Designing a nanobody against cysteine-rich CPCC from Gammaproteobacteria

Target sequence: MFLDMREESRTVECPCCGYICLKSGEYGEICQICYWEYDEEVEFRGTNPSVLNHGLTLIEARNNFDQFGACEERLVQYCLPPEARKEYKHVSET

Starting nanobody (both chains are numbered sequentially, with no antibody scheme): DVQLVESGGGSVQAGGSLRLSCAASGKYFKPPAMGWFRQAPGKEREGVAAGNMVFGDTYYADSVKGRFTVSLDNAENTVYLQMNSLKPEDTALYYCAADRRPSRNLLRVSSWAYWGQGTQVTVSS

Here is the predicted structure of the unmutated complex.
Amino acid sequence: MFLDMREESRTVECPCCGYICLKSGEYGEICQICYWEYDEEVEFRGTNPSVLNHGLTLIEARNNFDQFGACEERLVQYCLPPEARKEYKHVSET
Amino acid sequence: DVQLVESGGGSVQAGGSLRLSCAASGKYFKPPAMGWFRQAPGKEREGVAAGNMVFGDTYYADSVKGRFTVSLDNAENTVYLQMNSLKPEDTALYYCAADRRPSRNLLRVSSWAYWGQGTQVTVSS
């Protein structure tokens, strides 16, 4: 089922917020929902600091997203508003 | 669609001042990084001044330090360039640039995804 044909090019999960909102998951791609900058050098468990994300670990970024709606509180205003998030699937919905 | 619209260019005598503005627009487009580049005839485009709203950092080309001031208005998605003590060698087409990535080398042309059309600044002797 094609739930949003206009967003087919966005097929990669953001590891911080869990939305399927990244185009390619290339190094440095910005997640527009939580503002995590994709950093493939971050380990699977998320305990290594990310240079692209100003020293945040993925675990810290996930906690920040749960609390503030962005990977860092100071980035909230740059994130897509909640109404725009309806265009994207979350991995918990699959 | 993302648009960057520069204004404030013009002609001025050496020693004078000009203030450039650039407003960014677009659905959900709120760039944390904005900056100014310039290109004189026969030369490559070069970074002039840029800023990052997230970290508050500003960067300047050596040739403009102490004379030019970049400032950003986060609420209006607008960057300004105050140009004082202008010299004939500042004559150029000035471009606004914006990017979603807050951590880049902001004086490199390759760091920027969005560009304006440019505004002409002419400084006569």

Every structure and binding effect here is a computed estimate, plausible perhaps, but never measured.

1. What happens with P32V/R104K, in CDR1 and CDR3? Prediction: the mutant is strongly disfavored by the calculation. In the starting design, Pro32 rests against the target's Tyr78, and Arg104 forms a salt bridge with the target's Glu37. The mutant cannot be placed reliably on the target, even though lysine keeps the charge. Either mutation could be responsible.

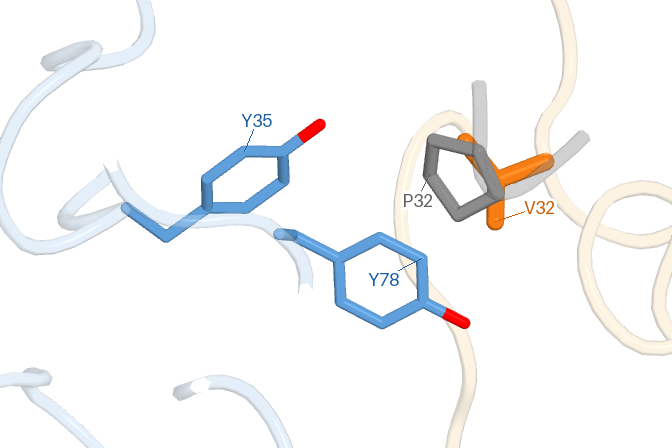
P32V near the target's Tyr35 and Tyr78, with the old side chain in gray, the new one in orange and target residues in blue. Here and below, any dashes link polar atoms that lie close in one sampled model; the text follows the consensus of the predictions, so the two can differ.

2. How does V54M/R100H/R104K fare? Prediction: computed affinity falls sharply. The binder's Val54 normally sits against Arg74, Leu75 and Tyr78 on a helical part of the target, while the backbone of Arg100 hydrogen-bonds to the target's Tyr35. No dependable complex emerges. R104K is shared with the previous mutant, but has not been isolated.

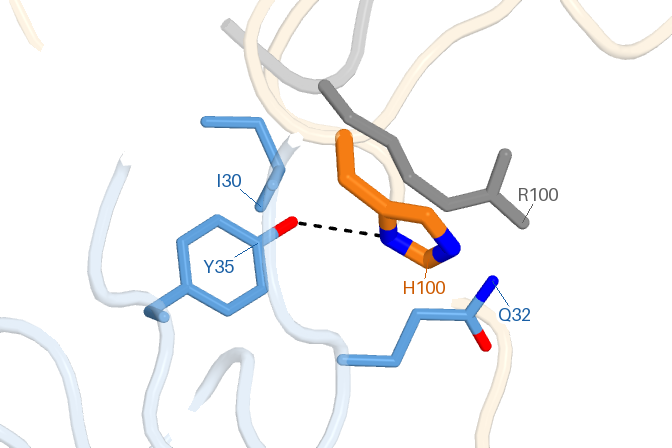
R100H beside the target's Ile30, Gln32 and Tyr35.

3. What about F55W/R101Y/R104E? Prediction: the combination is predicted to be highly deleterious. Phe55 in CDR2 had been lying against the target's His54 and Arg74, and Arg101 in CDR3 against the target's Ile30. The mutant's position is too uncertain to read contacts from. A glutamate at 104 could repel the target's Glu37, though the two new rings may also matter.

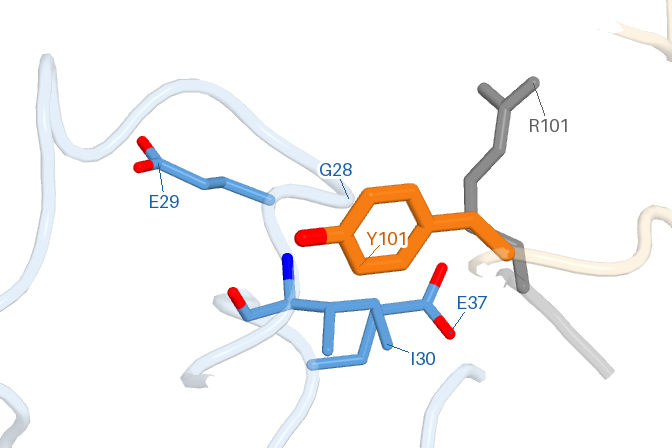
R101Y overlaid on the starting pose, near the target's Gly28, Ile30 and Glu37.

4. What does P102L/L106Y/W112F do in CDR3? Prediction: modelled affinity rises, and this becomes the working design. Pro102 only grazed the target, whereas Leu102 reaches its His54 and Leu75. The binder's Arg100 also settles against the target's Tyr35. Positions 106 and 112 make no lasting contact before or after. Added hydrophobic packing at 102 is the likeliest explanation, but the three mutations were only tried together.

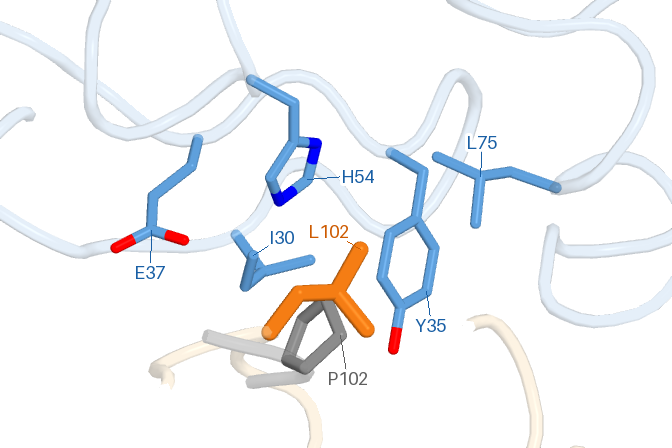
P102L among the target's Tyr35, Glu37, His54 and Leu75.

5. Where does P32Y/R100K/R101F lead? Prediction: the calculation heavily disfavors it. In the working design, Pro32 touches the target's Tyr35 and Tyr78, Arg100 lies along the target's Ile30, Gln32 and Tyr35, and Arg101 also meets Ile30. The mutant finds no convincing binding mode. Two new aromatic rings might crowd this patch, but their effects cannot be separated from that of the lysine.

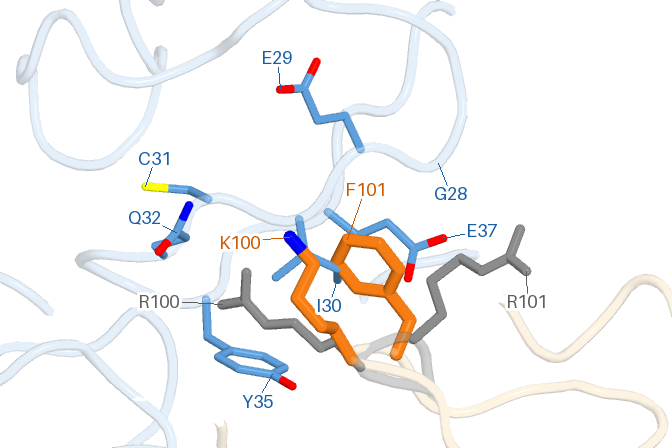
R100K/R101F overlaid on the working design's pose, with the target's Ile30, Gln32, Tyr35 and Glu37.

6. And A33V/N105D, in CDR1 and CDR3? Prediction: the pair is predicted to be beneficial, and both mutations join the working design. Neither position makes a consistent contact with the target, with either the old or the new side chain, so contacts do not explain the gain. An effect on the shape of the binder's loops is one possibility.

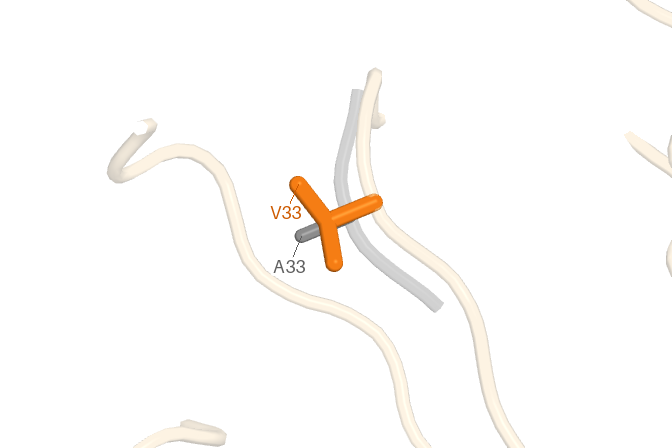
A33V, with no target residue close enough to be drawn.

7. What is the effect of P32K/R101L/L102I? Prediction: expected affinity drops steeply. These binder positions had been touching the target at Tyr78 (Pro32), Ile30 (Arg101), and Tyr35, His54 and Leu75 (Leu102). With all three changed, the modelled complex is unreliable. Isoleucine branches closer to the backbone than leucine and may fit differently, but losing the proline or the arginine could equally be the cause.

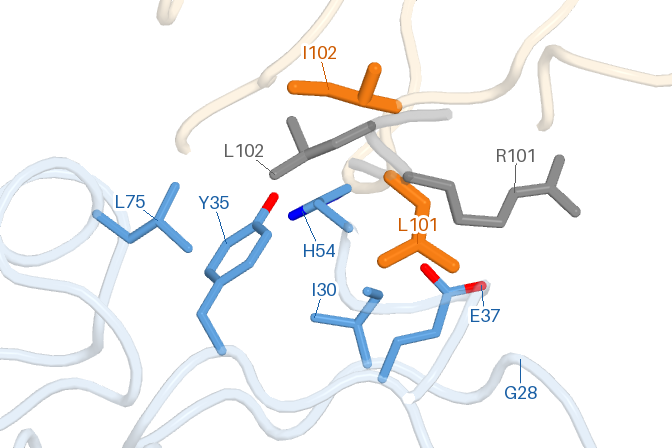
R101L/L102I overlaid on the working design's pose, near the target's Ile30, Tyr35, His54 and Leu75.

8. What does R104H do on its own? Prediction: it is disfavored by the calculation. The salt bridge to the target's Glu37 disappears, and His104 finds no regular partner. The binder's Leu102 also loses its contact with the target's Tyr35. Histidine is shorter than arginine and mostly uncharged, so it probably cannot hold this part of CDR3 against the acidic side chain.

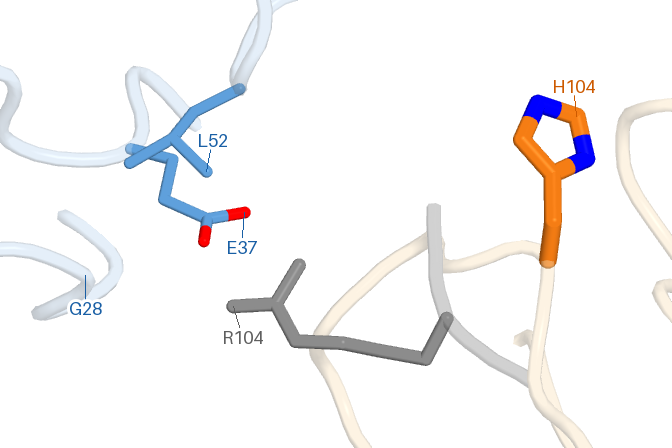
R104H with the target's Gly28, Glu37 and Leu52.

9. How does K30L/R101K/L102N compare? Prediction: computed affinity falls a long way. The binder shifts on the target. Lys101 now forms a salt bridge with the target's Glu26, and Asn102 hydrogen-bonds to the target's Glu37 and, backbone to backbone, to Gly28. However, Leu30 loses the contacts that Lys30 made with the target's Gln77 and Tyr78. The binder's Pro32 leaves Tyr78, and its Val54 leaves the target's Arg74 and Leu75. The new polar bonds apparently do not make up for the lost packing.

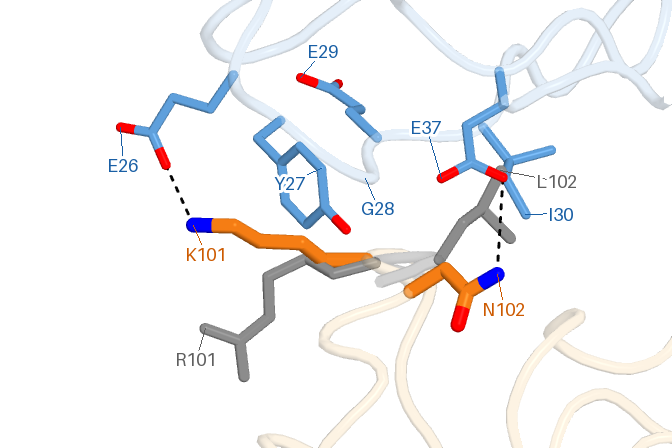
R101K/L102N near the target's Glu26, Gly28, Ile30 and Glu37, with the old binder overlaid on the new pose.

10. What comes of F55L/R104L? Prediction: this mutant is predicted to be deleterious. Where Phe55 covered the target's His54 and Arg74, the smaller Leu55 only brushes Arg74. Leu104 cannot form the salt bridge to the target's Glu37. Two neighboring contacts go as well: binder Leu102 with target Tyr35, and the hydrogen bond from binder Ser103 to target His54. Losing Arg104 was already costly alone, so the share due to F55L is unclear.

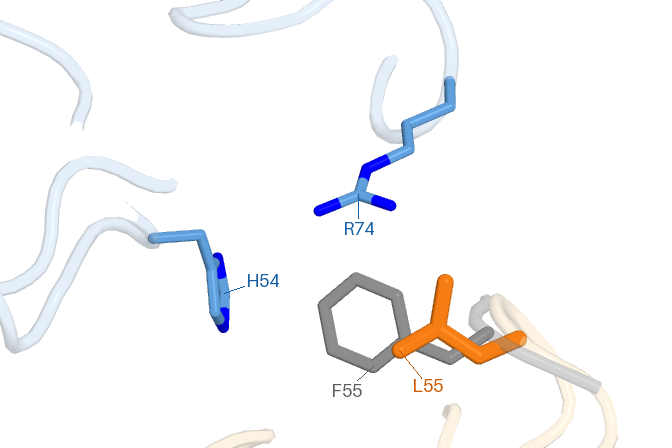
F55L next to the target's His54 and Arg74.

11. What if CDR3 carries R100Q/R101P? Prediction: the calculation strongly disfavors the pair. Both arginines had rested on the target's Ile30, with the backbone of Arg100 bonded to the target's Tyr35. No trustworthy placement remains. The mutations remove two positive charges, and proline also restricts the backbone, which may distort the loop beside that hydrogen bond.

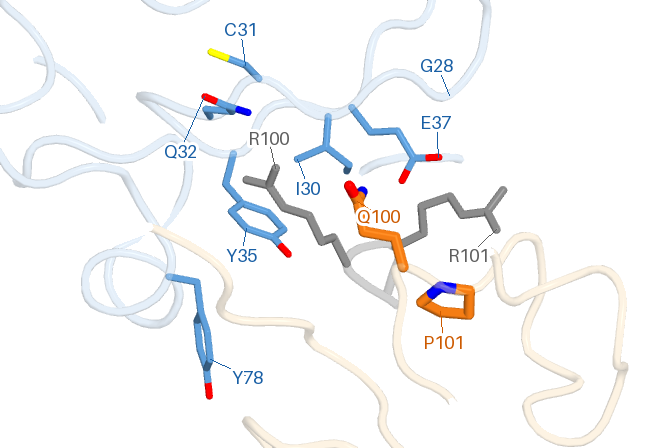
R100Q/R101P overlaid on the working design's pose, with the target's Ile30, Gln32, Tyr35 and Glu37.

12. How does Y28R in CDR1 turn out? Prediction: modelled affinity plunges. The binder's Tyr28 lies on a nonpolar patch formed by the target's Leu80, Pro81 and Ala84, and this single mutation is enough to leave the complex undefined. A flat ring probably suits that surface much better than a flexible, charged side chain.

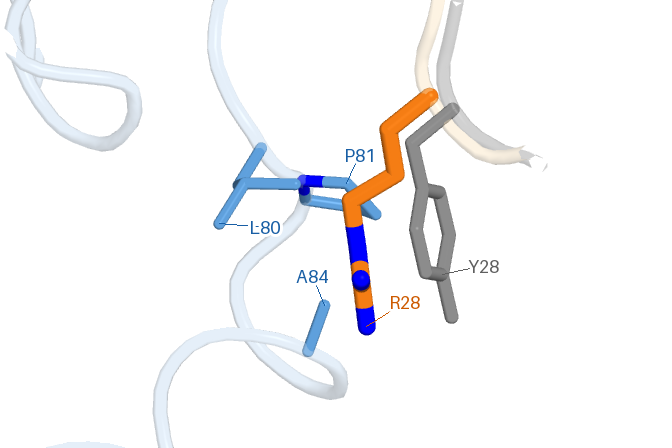
Y28R overlaid on the working design's pose, by the target's Leu80, Pro81 and Ala84.

13. What does V54E do in CDR2? Prediction: it is predicted to be severely deleterious. Glu54 still touches the target's Arg74 and Tyr78 and adds hydrogen bonds to Gln77 and Tyr78, but gives up valine's contact with Leu75. Two existing hydrogen bonds vanish: binder Asn74 to target Gln77, and binder Ser103 to target His54. The site seems to prefer a compact hydrophobic residue, even when a charged one can find partners.

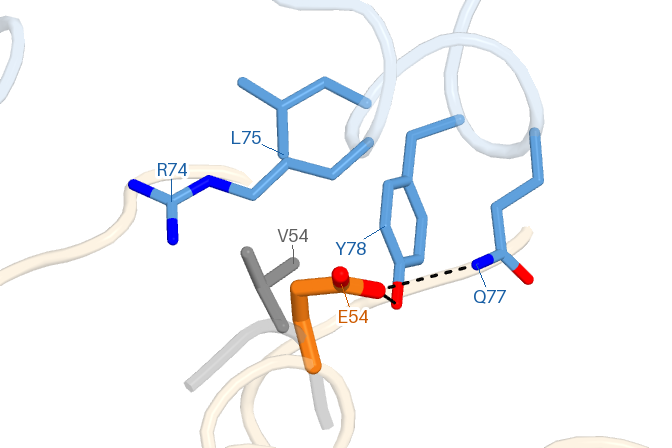
V54E against the target's Arg74, Leu75, Gln77 and Tyr78.

14. What about S103T in CDR3? Prediction: the calculation favors it, and it enters the working design. Ser103 hydrogen-bonded to the target's His54. Thr103 instead bonds to the backbone of the target's Leu52 and nestles against both Leu52 and His54. Threonine keeps the hydroxyl and adds a methyl group, which plausibly lets it combine polar and nonpolar contacts on this loop.

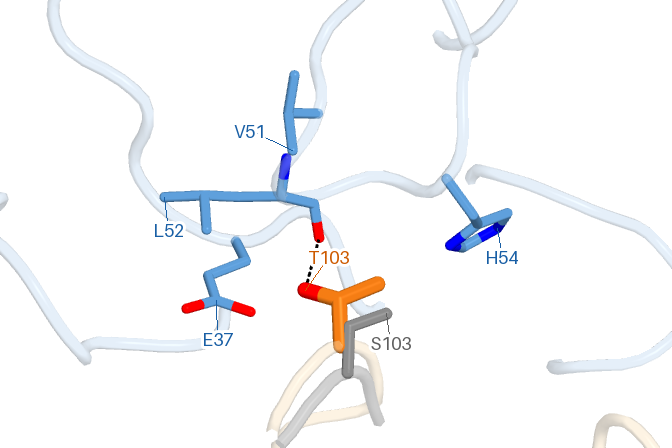
S103T beside the target's Val51, Leu52 and His54.

15. How does R101M fare? Prediction: expected affinity falls markedly. Met101 touches the same target residues that Arg101 now does, namely Gly28, Ile30 and Glu37, so the contacts do not account for the result. Arginine's charged, flat tip may be valuable near the acidic Glu37. The earlier lysine kept the charge, but came with other mutations and cannot settle the point.

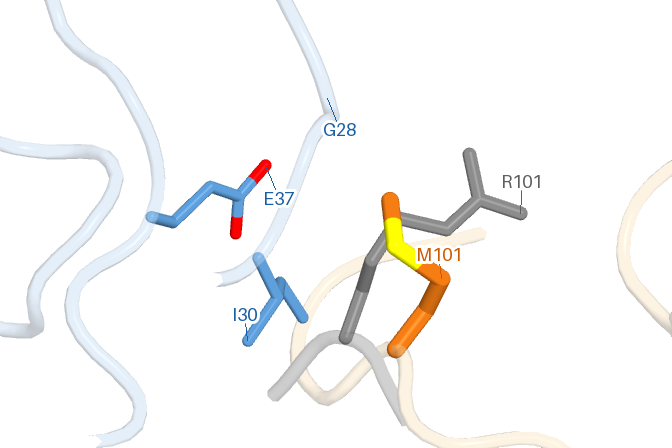
R101M with the target's Gly28, Ile30 and Glu37.

16. What happens with M53R/T103E/R104M? Prediction: the mutant is heavily disfavored by the calculation. Position 53 only skims the target's Tyr78, whether methionine or arginine. Glu103 still touches the target's His54 but loses both the hydrogen bond and the packing with Leu52, and Met104 gives up the salt bridge to the target's Glu37. Elsewhere, the binder's Lys30 and Asn74 lose the target's Gln77, and its Arg101 loses Gly28. The CDR3 changes look the more likely cause.

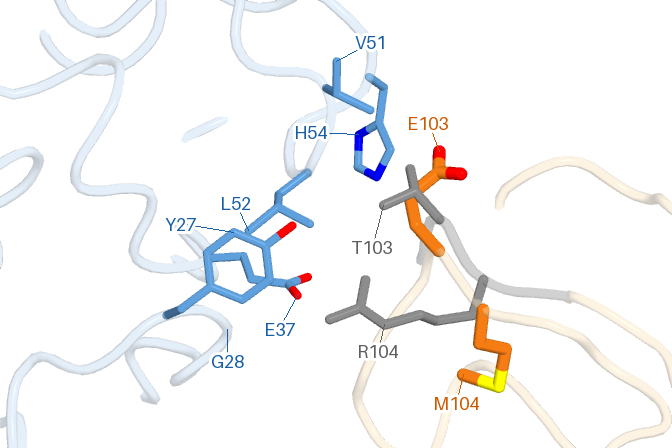
T103E/R104M near the target's Glu37, Leu52 and His54.

The best design overall is mutant 14, which carries A33V/P102L/S103T/N105D/L106Y/W112F. It is predicted to bind far better than the starting nanobody, and its interface is modelled with confidence.

Final sequence: DVQLVESGGGSVQAGGSLRLSCAASGKYFKPPVMGWFRQAPGKEREGVAAGNMVFGDTYYADSVKGRFTVSLDNAENTVYLQMNSLKPEDTALYYCAADRRLTRDYLRVSSFAYWGQGTQVTVSS

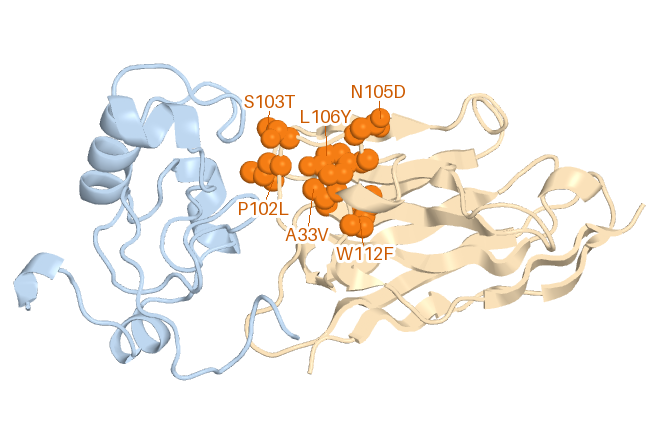
The whole final complex, with the target in pale blue, the binder in pale orange and side chains that differ from the start as orange spheres.

What does this target want from a binder? Around its helices, the predictions favor close packing: an aromatic ring at binder position 28 over the target's Leu80, Pro81 and Ala84, and a compact hydrophobic residue at 54 against Arg74, Leu75 and Tyr78. The binder's Lys30, Pro32 and Phe55 complete this surface, though none was mutated alone, and its framework Asn74 hydrogen-bonds to the target's Gln77.

In CDR3, the predictions favor arginine at 104 to pair with the target's Glu37, arginine at 101 over Gly28, Ile30 and Glu37, and threonine at 103 against Leu52 and His54. The binder's Leu102, on the target's Tyr35 and Leu75, and its Arg100, on Ile30 and Tyr35, also look worth keeping, although that evidence comes from combined mutations.

The calculations argue against putting charge at binder positions 28 or 54, replacing Arg101 or Arg104, and trading established packing for new polar bonds.